# Designing a minibinder for a TraR/DksA zinc finger protein

The target is a bacterial TraR/DksA C4-type zinc finger protein.

Target sequence: MPLKKKDLKRFRDLLEEKKAALLQNAQRTLHEDMALDSADLPDEMDLASSEYLQSFTFRLRGREKTFLKKIDHALAKLDGGSFGVCEECSEEISLKRLDARPETALCIRCKEDQEKVEKAYG

Starting binder: SNLNKFVMKIIKLLIILVLKLVRLIKRAKKNGDSEEEIQDLRDKARNRISILSQFLPDDPDFKAFKKKQLKKV

The predicted pose of the binder on its target:
Amino acid sequence: MPLKKKDLKRFRDLLEEKKAALLQNAQRTLHEDMALDSADLPDEMDLASSEYLQSFTFRLRGREKTFLKKIDHALAKLDGGSFGVCEECSEEISLKRLDARPETALCIRCKEDQEKVEKAYG
Amino acid sequence: SNLNKFVMKIIKLLIILVLKLVRLIKRAKKNGDSEEEIQDLRDKARNRISILSQFLPDDPDFKAFKKKQLKKV
Repeated sequence: MPLKKKDLKRFRDLLEEKKAALLQNAQRTLHEDMALDSADLPDEMDLASSEYLQSFTFRLRGREKTFLKKIDHALAKLDGGSFGVCEECSEEISLKRLDARPETALCIRCKEDQEKVEKAYG
Repeated sequence: SNLNKFVMKIIKLLIILVLKLVRLIKRAKKNGDSEEEIQDLRDKARNRISILSQFLPDDPDFKAFKKKQLKKV
């Protein structure tokens, strides 16, 4: 069943709320931690240059999987009229799934198929 | 975009904070610090891992990182 105008407004508001809350929470947390005493730890340069951190952050840059990119993509789909349509199979995404995960681009079936492929080759 | 760069900076800083907190927990245990002090550090580490999880809910590299760090907490 196609989404009503009321539902589209509701999902836009929900996505904007999720985006704002996450950014505010992260910024508050980073501000609070700026006063951490690190006298007994390797300096931040040593941690930032560790092979583990560099490899991990490099892989993250190569992937467009952040929650915020998913939110911005969903907002663009609302603007473009394709919100609620699975990007893999073109079927409608259930209202229940959109209520729980409004940022999703895939119906539950296509998402489960994607996870099977990732586990088989990962 | 500027938002993508900002978000990646936040993610990187949070990863560094988790690594620092895990090291602080290890040192506090070795030094015999109070259980209250150790638990406070654990709570902070779990909180930062939780925030990172919200940014990276489906990332397999982060899921491995999270599992590894939580074992140390």

All structures and changes in binding described here are predictions, not measurements.

## Step 1: Position 61

The starting binder is the first template, the best design so far. Its Asp61, in helix 3, touches target Phe56 and forms salt bridges with Arg59 and Arg63. What does tryptophan in place of Asp61 do?

Result: The swap is expected to hurt, so the template stays. No reliable binding arrangement emerges, probably because a bulky, neutral ring cannot replace the charge pairing with the arginines.

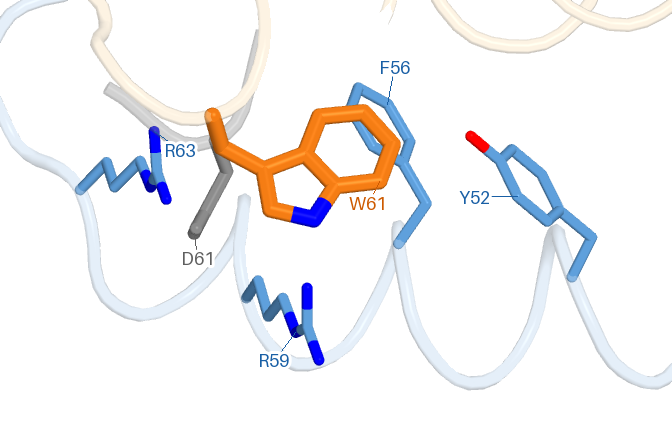
Tryptophan (orange) in place of binder Asp61 (gray), with target Tyr52, Phe56, Arg59 and Arg63 (blue). Only one of the repeated predictions is pictured each time, with dashes for its possible hydrogen bonds; only those that persist from model to model count as bonds in the text.

## Step 2: Position 56

Binder Leu56, in the loop after helix 2, rests against target Leu60 and Thr66. How does phenylalanine in place of Leu56 fare?

Result: Superior by the score, this design becomes the template. The ring keeps the same partners and may fill the space more fully, although binder Asp61 and Phe62 lose touch with target Phe56.

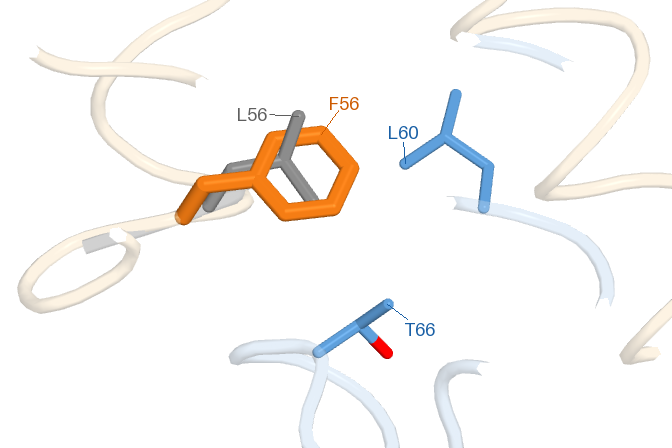
Phenylalanine in place of binder Leu56, with target Leu60 and Thr66.

## Step 3: Position 13

In helix 1, binder Leu13 lies against target Leu30. What happens with isoleucine in place of Leu13?

Result: The variant is inferior by the score and is dropped. Its placement on the target is uncertain. Isoleucine is equally large but branches nearer the backbone, which suggests that shape matters here.

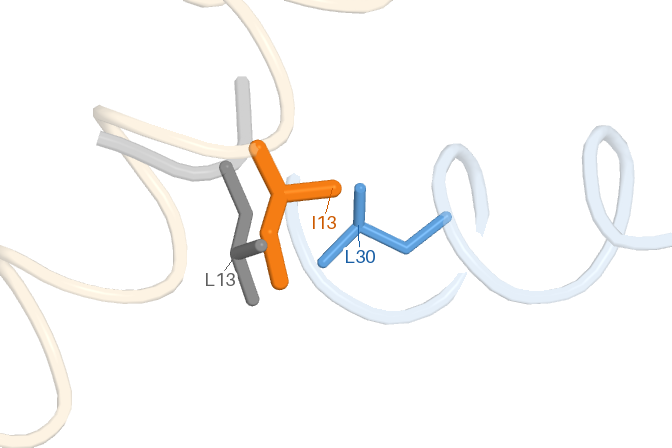
Isoleucine in place of binder Leu13, with target Leu30.

## Step 4: Position 8

Binder Met8, in helix 1, has no consistent target partner in this template. What does tyrosine in place of Met8 change?

Result: The score is about level, and methionine stays. Tyrosine hydrogen-bonds to target Thr57 and touches both it and Arg61. Binder Arg27 gains a salt bridge to target Glu44, while binder Lys12 leaves Thr57. Gains and losses may cancel.

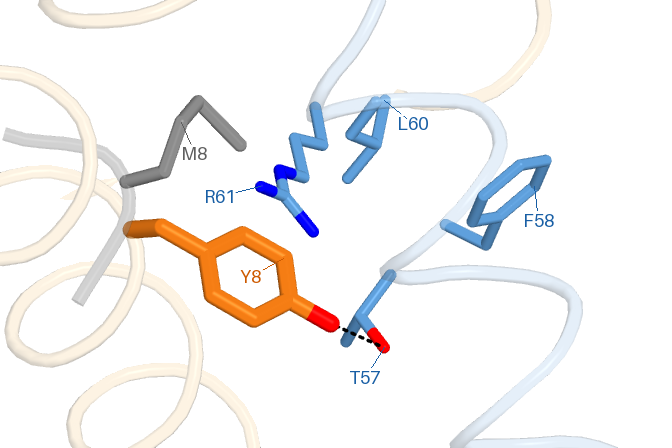
Tyrosine in place of binder Met8, with target Thr57, Phe58, Leu60 and Arg61.

## Step 5: Position 3

Near the start of helix 1, binder Leu3 only grazes target Lys19 and Asp72. How does tyrosine in place of Leu3 compare?

Result: This swap is expected to help and enters the template. Tyrosine settles against Lys19, plausibly because an aromatic face suits lysine's long carbon chain while the hydroxyl tolerates polar surroundings.

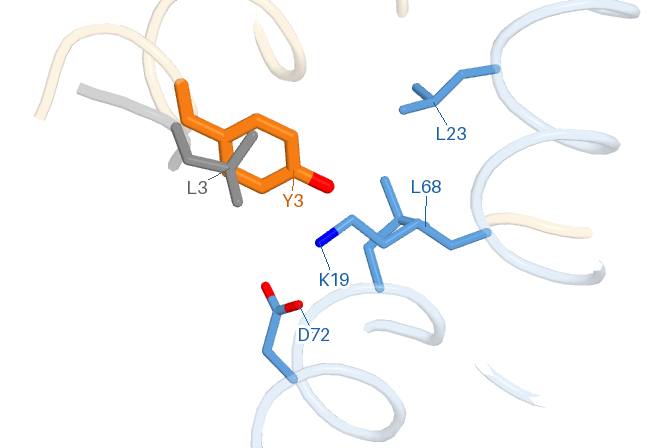
Tyrosine in place of binder Leu3, with target Lys19, Leu23, Leu68 and Asp72.

## Step 6: Position 27

Late in helix 1, binder Arg27 hydrogen-bonds to the backbone of Asp40 in a target loop. What follows from glutamine in place of Arg27?

Result: Little change in binding is expected, so arginine remains. Glutamine gives up the hydrogen bond and leans on target Pro42, suggesting that the bond is replaceable.

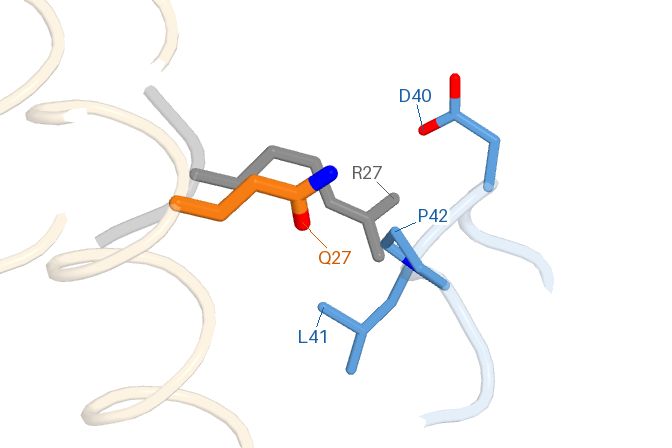
Glutamine in place of binder Arg27, with target Asp40, Leu41 and Pro42.

## Step 7: Position 15

Binder Ile15, in helix 1, meets target Leu53 and Phe56. Does leucine in place of Ile15 make a difference?

Result: The two are roughly tied by the score, and the template stands. Leucine touches the same residues, and binder Phe6 picks up target Gln27. This hydrophobic patch seems to accept either branching pattern.

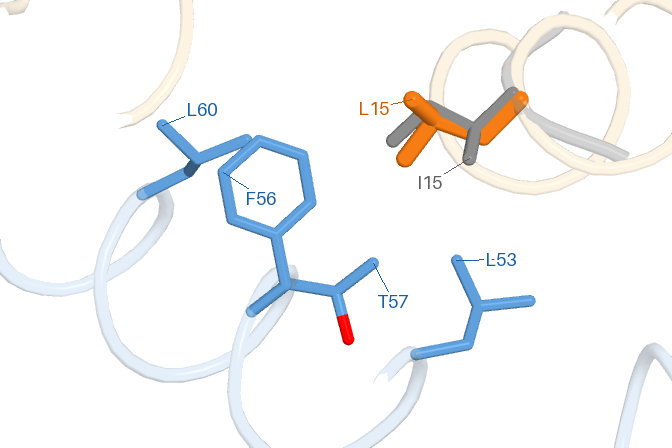
Leucine in place of binder Ile15, with target Leu53, Phe56, Thr57 and Leu60.

## Step 8: Position 55

At the end of helix 2, binder Phe55 nestles among target Leu22, Leu23, Ala26 and Leu68, and its backbone hydrogen-bonds to that of Phe67. What about leucine in place of Phe55?

Result: The swap is expected to hurt badly and is discarded. No dependable complex is predicted. Leucine could still make the backbone bond, so the likelier problem is an underfilled hydrophobic pocket.

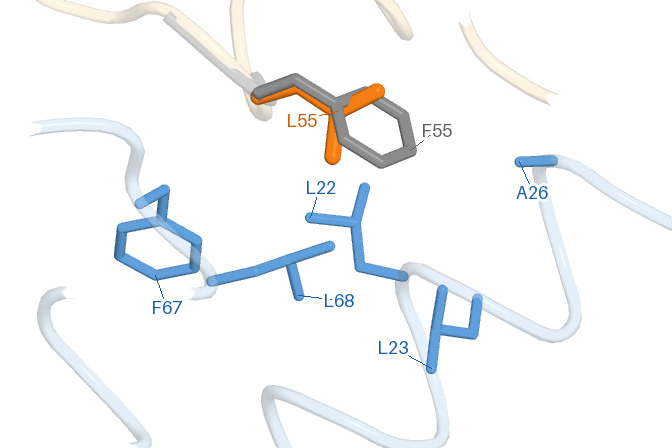
Leucine in place of binder Phe55, with target Leu22, Leu23, Ala26, Phe67 and Leu68.

## Step 9: Position 7

Binder Val7, in helix 1, sits against target Leu68. How does aspartate in place of Val7 perform?

Result: It is inferior by the score, so valine stays. Aspartate still reaches Leu68, but a carboxylate beside leucine probably sheds water without gaining a polar partner.

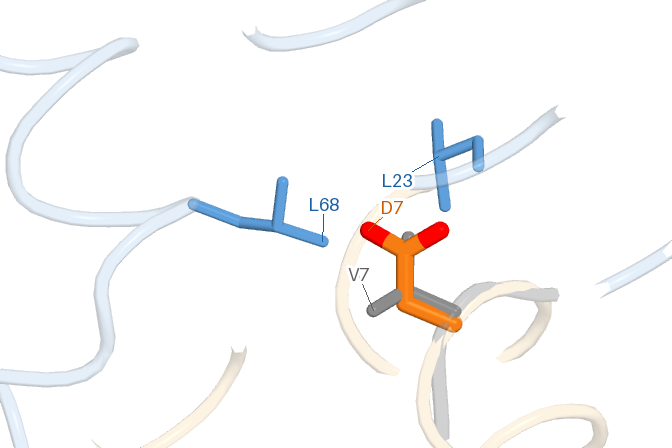
Aspartate in place of binder Val7, with target Leu23 and Leu68.

## Step 10: Position 14

Binder Leu14, in helix 1, also contacts target Leu30. What is the effect of tryptophan in place of Leu14?

Result: Far inferior by the score, the variant is set aside. The prediction finds no convincing fit, perhaps because the double ring is too large for the space against the target helix.

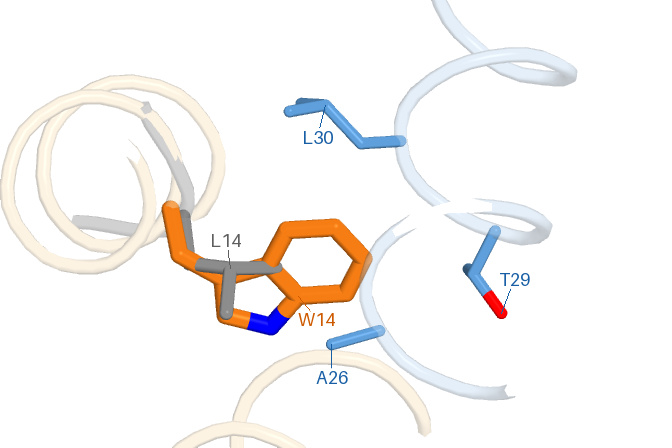
Tryptophan in place of binder Leu14, with target Ala26, Thr29 and Leu30.

## Step 11: Position 12

In helix 1, binder Lys12 merely brushes target Ala48, Leu53 and Thr57. What comes of aspartate in place of Lys12?

Result: The swap is expected neither to help nor to hurt appreciably, and lysine is kept. Aspartate finds no lasting partner. Tolerance of a charge reversal suggests that this position contributes little.

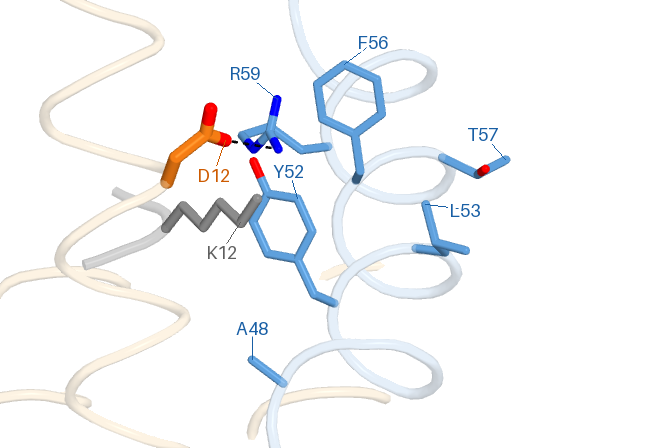
Aspartate in place of binder Lys12, with target Ala48, Tyr52, Leu53, Phe56, Thr57 and Arg59.

## Step 12: Position 13

Binder Leu13 still lies against target Leu30. How does tyrosine in place of Leu13 turn out?

Result: This is expected to hurt greatly, and the template is unchanged. Tyrosine keeps the Leu30 contact, but binder Ile10 loses target Gln27, and binder Asp58 loses its salt bridge to target Lys111. The ring may shift the binder. Together with the isoleucine result, this points to a site suited to leucine's shape.

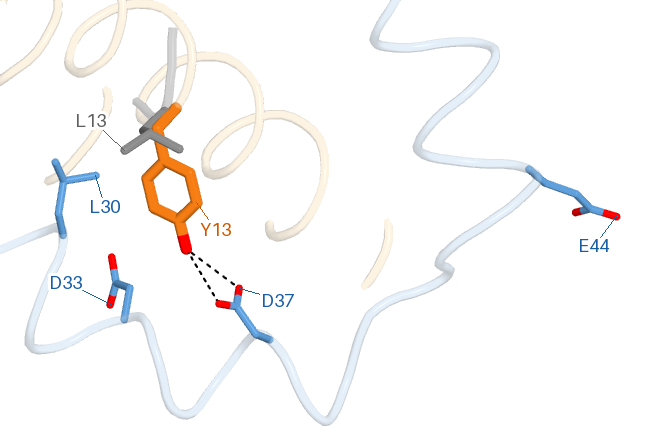
Tyrosine in place of binder Leu13, with target Leu30, Asp33, Asp37 and Glu44.

## Step 13: Position 65

In helix 3, binder Phe65 contacts target Tyr52 and Phe56. What does isoleucine in place of Phe65 do?

Result: The design is much inferior by the score and goes no further. How it would sit on the target is unclear. A shorter aliphatic side chain probably cannot reproduce the packing among aromatic rings.

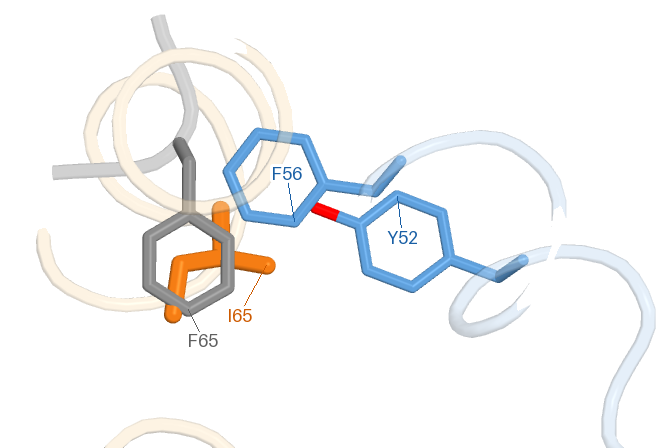
Isoleucine in place of binder Phe65, overlaid on the template's pose, with target Tyr52 and Phe56.

## Step 14: Position 8

In the current template, binder Met8 touches target Arg61. How does tryptophan in place of Met8 fare?

Result: The swap is expected to help and is carried forward. Tryptophan spans target Leu60, Arg61 and Thr66, while binder Phe6 gains target Gln27 and binder Pro60 gains target Arg63. Since tyrosine made little difference in an earlier template, the broader ring may matter more than aromaticity alone.

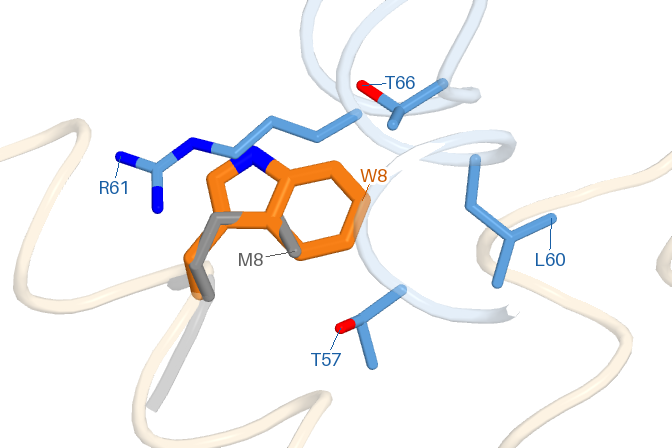
Tryptophan in place of binder Met8, with target Thr57, Leu60, Arg61 and Thr66.

## Step 15: Position 24

Binder Leu24, in helix 1, leans on Leu41 in a target loop. What changes with isoleucine in place of Leu24?

Result: The score hardly moves, so leucine remains. Isoleucine reaches target Leu36 as well as Leu41, and binder Lys44 gains a salt bridge to target Asp33. The contacts do not explain why no benefit follows.

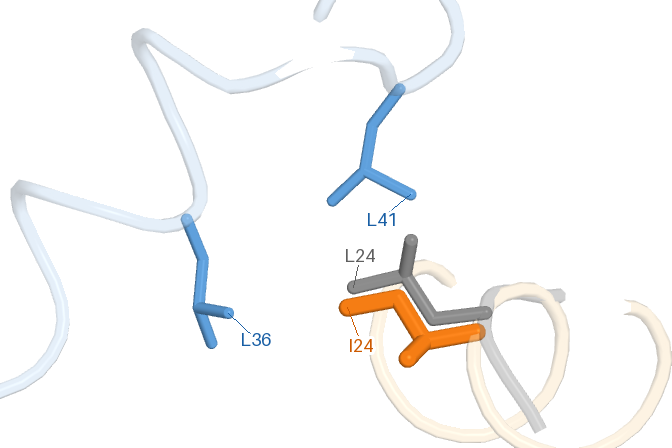
Isoleucine in place of binder Leu24, with target Leu36 and Leu41.

## Step 16: Position 57

Binder Pro57, in the loop after helix 2, touches target Phe67. What happens with isoleucine in place of Pro57?

Result: The variant is superior by the score and becomes the template. Isoleucine contacts target Thr66, Phe67 and Lys70, and its backbone hydrogen-bonds to that of Lys65. Unlike proline, it has a backbone NH and allows more conformations, which may let the loops pair more closely.

Binder Asp58 trades its salt bridges with target Lys70 and Lys111 for a backbone hydrogen bond to Lys65. Binder Lys44 pairs with target Asp33, binder Asp61 regains target Phe56, and binder Gln54 leaves target Leu22.

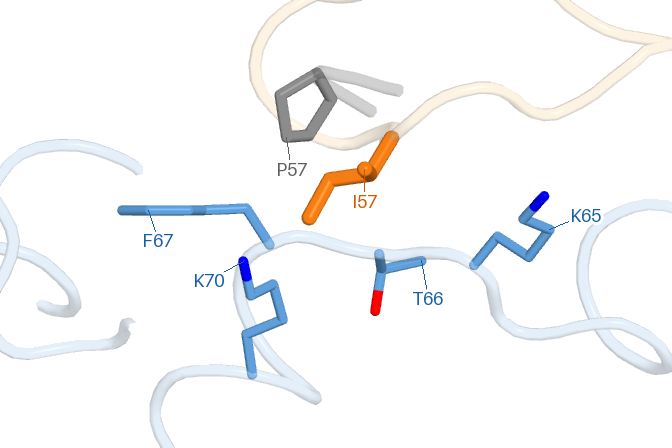
Isoleucine in place of binder Pro57, with target Lys65, Thr66, Phe67 and Lys70.

## The final design

The best design carries Tyr3, Trp8, Phe56 and Ile57. It is far superior to the starting binder by the score, and its interface is predicted with confidence.

Final binder: SNYNKFVWKIIKLLIILVLKLVRLIKRAKKNGDSEEEIQDLRDKARNRISILSQFFIDDPDFKAFKKKQLKKV

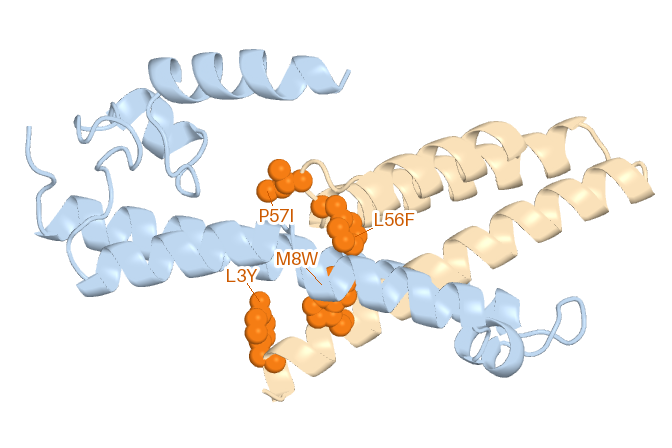
The final complex, with the target pale blue, the binder pale orange and the changed side chains as orange spheres.

## What this target wants

The predictions favor a closely fitted hydrophobic interface. Binder Phe55 fills the pocket around target Leu22, Leu23, Ala26 and Leu68, and binder Phe65 supplies a ring against target Phe56. Leucines suit binder positions 13 and 14, against target Leu30, as does a nonpolar residue at 7, against target Leu68. Binder position 61 favors an acid facing target Arg59 and Arg63.

Predicted gains come from tyrosine at binder position 3, tryptophan at 8, phenylalanine at 56 and isoleucine at 57, the last three gathering around target Thr66. Binder positions 12, 15, 24 and 27 tolerate the swaps tried.

The predictions argue against large rings at binder positions 13, 14 and 61, isoleucine at 13, a negative charge at 7, and smaller aliphatic side chains at 55 and 65.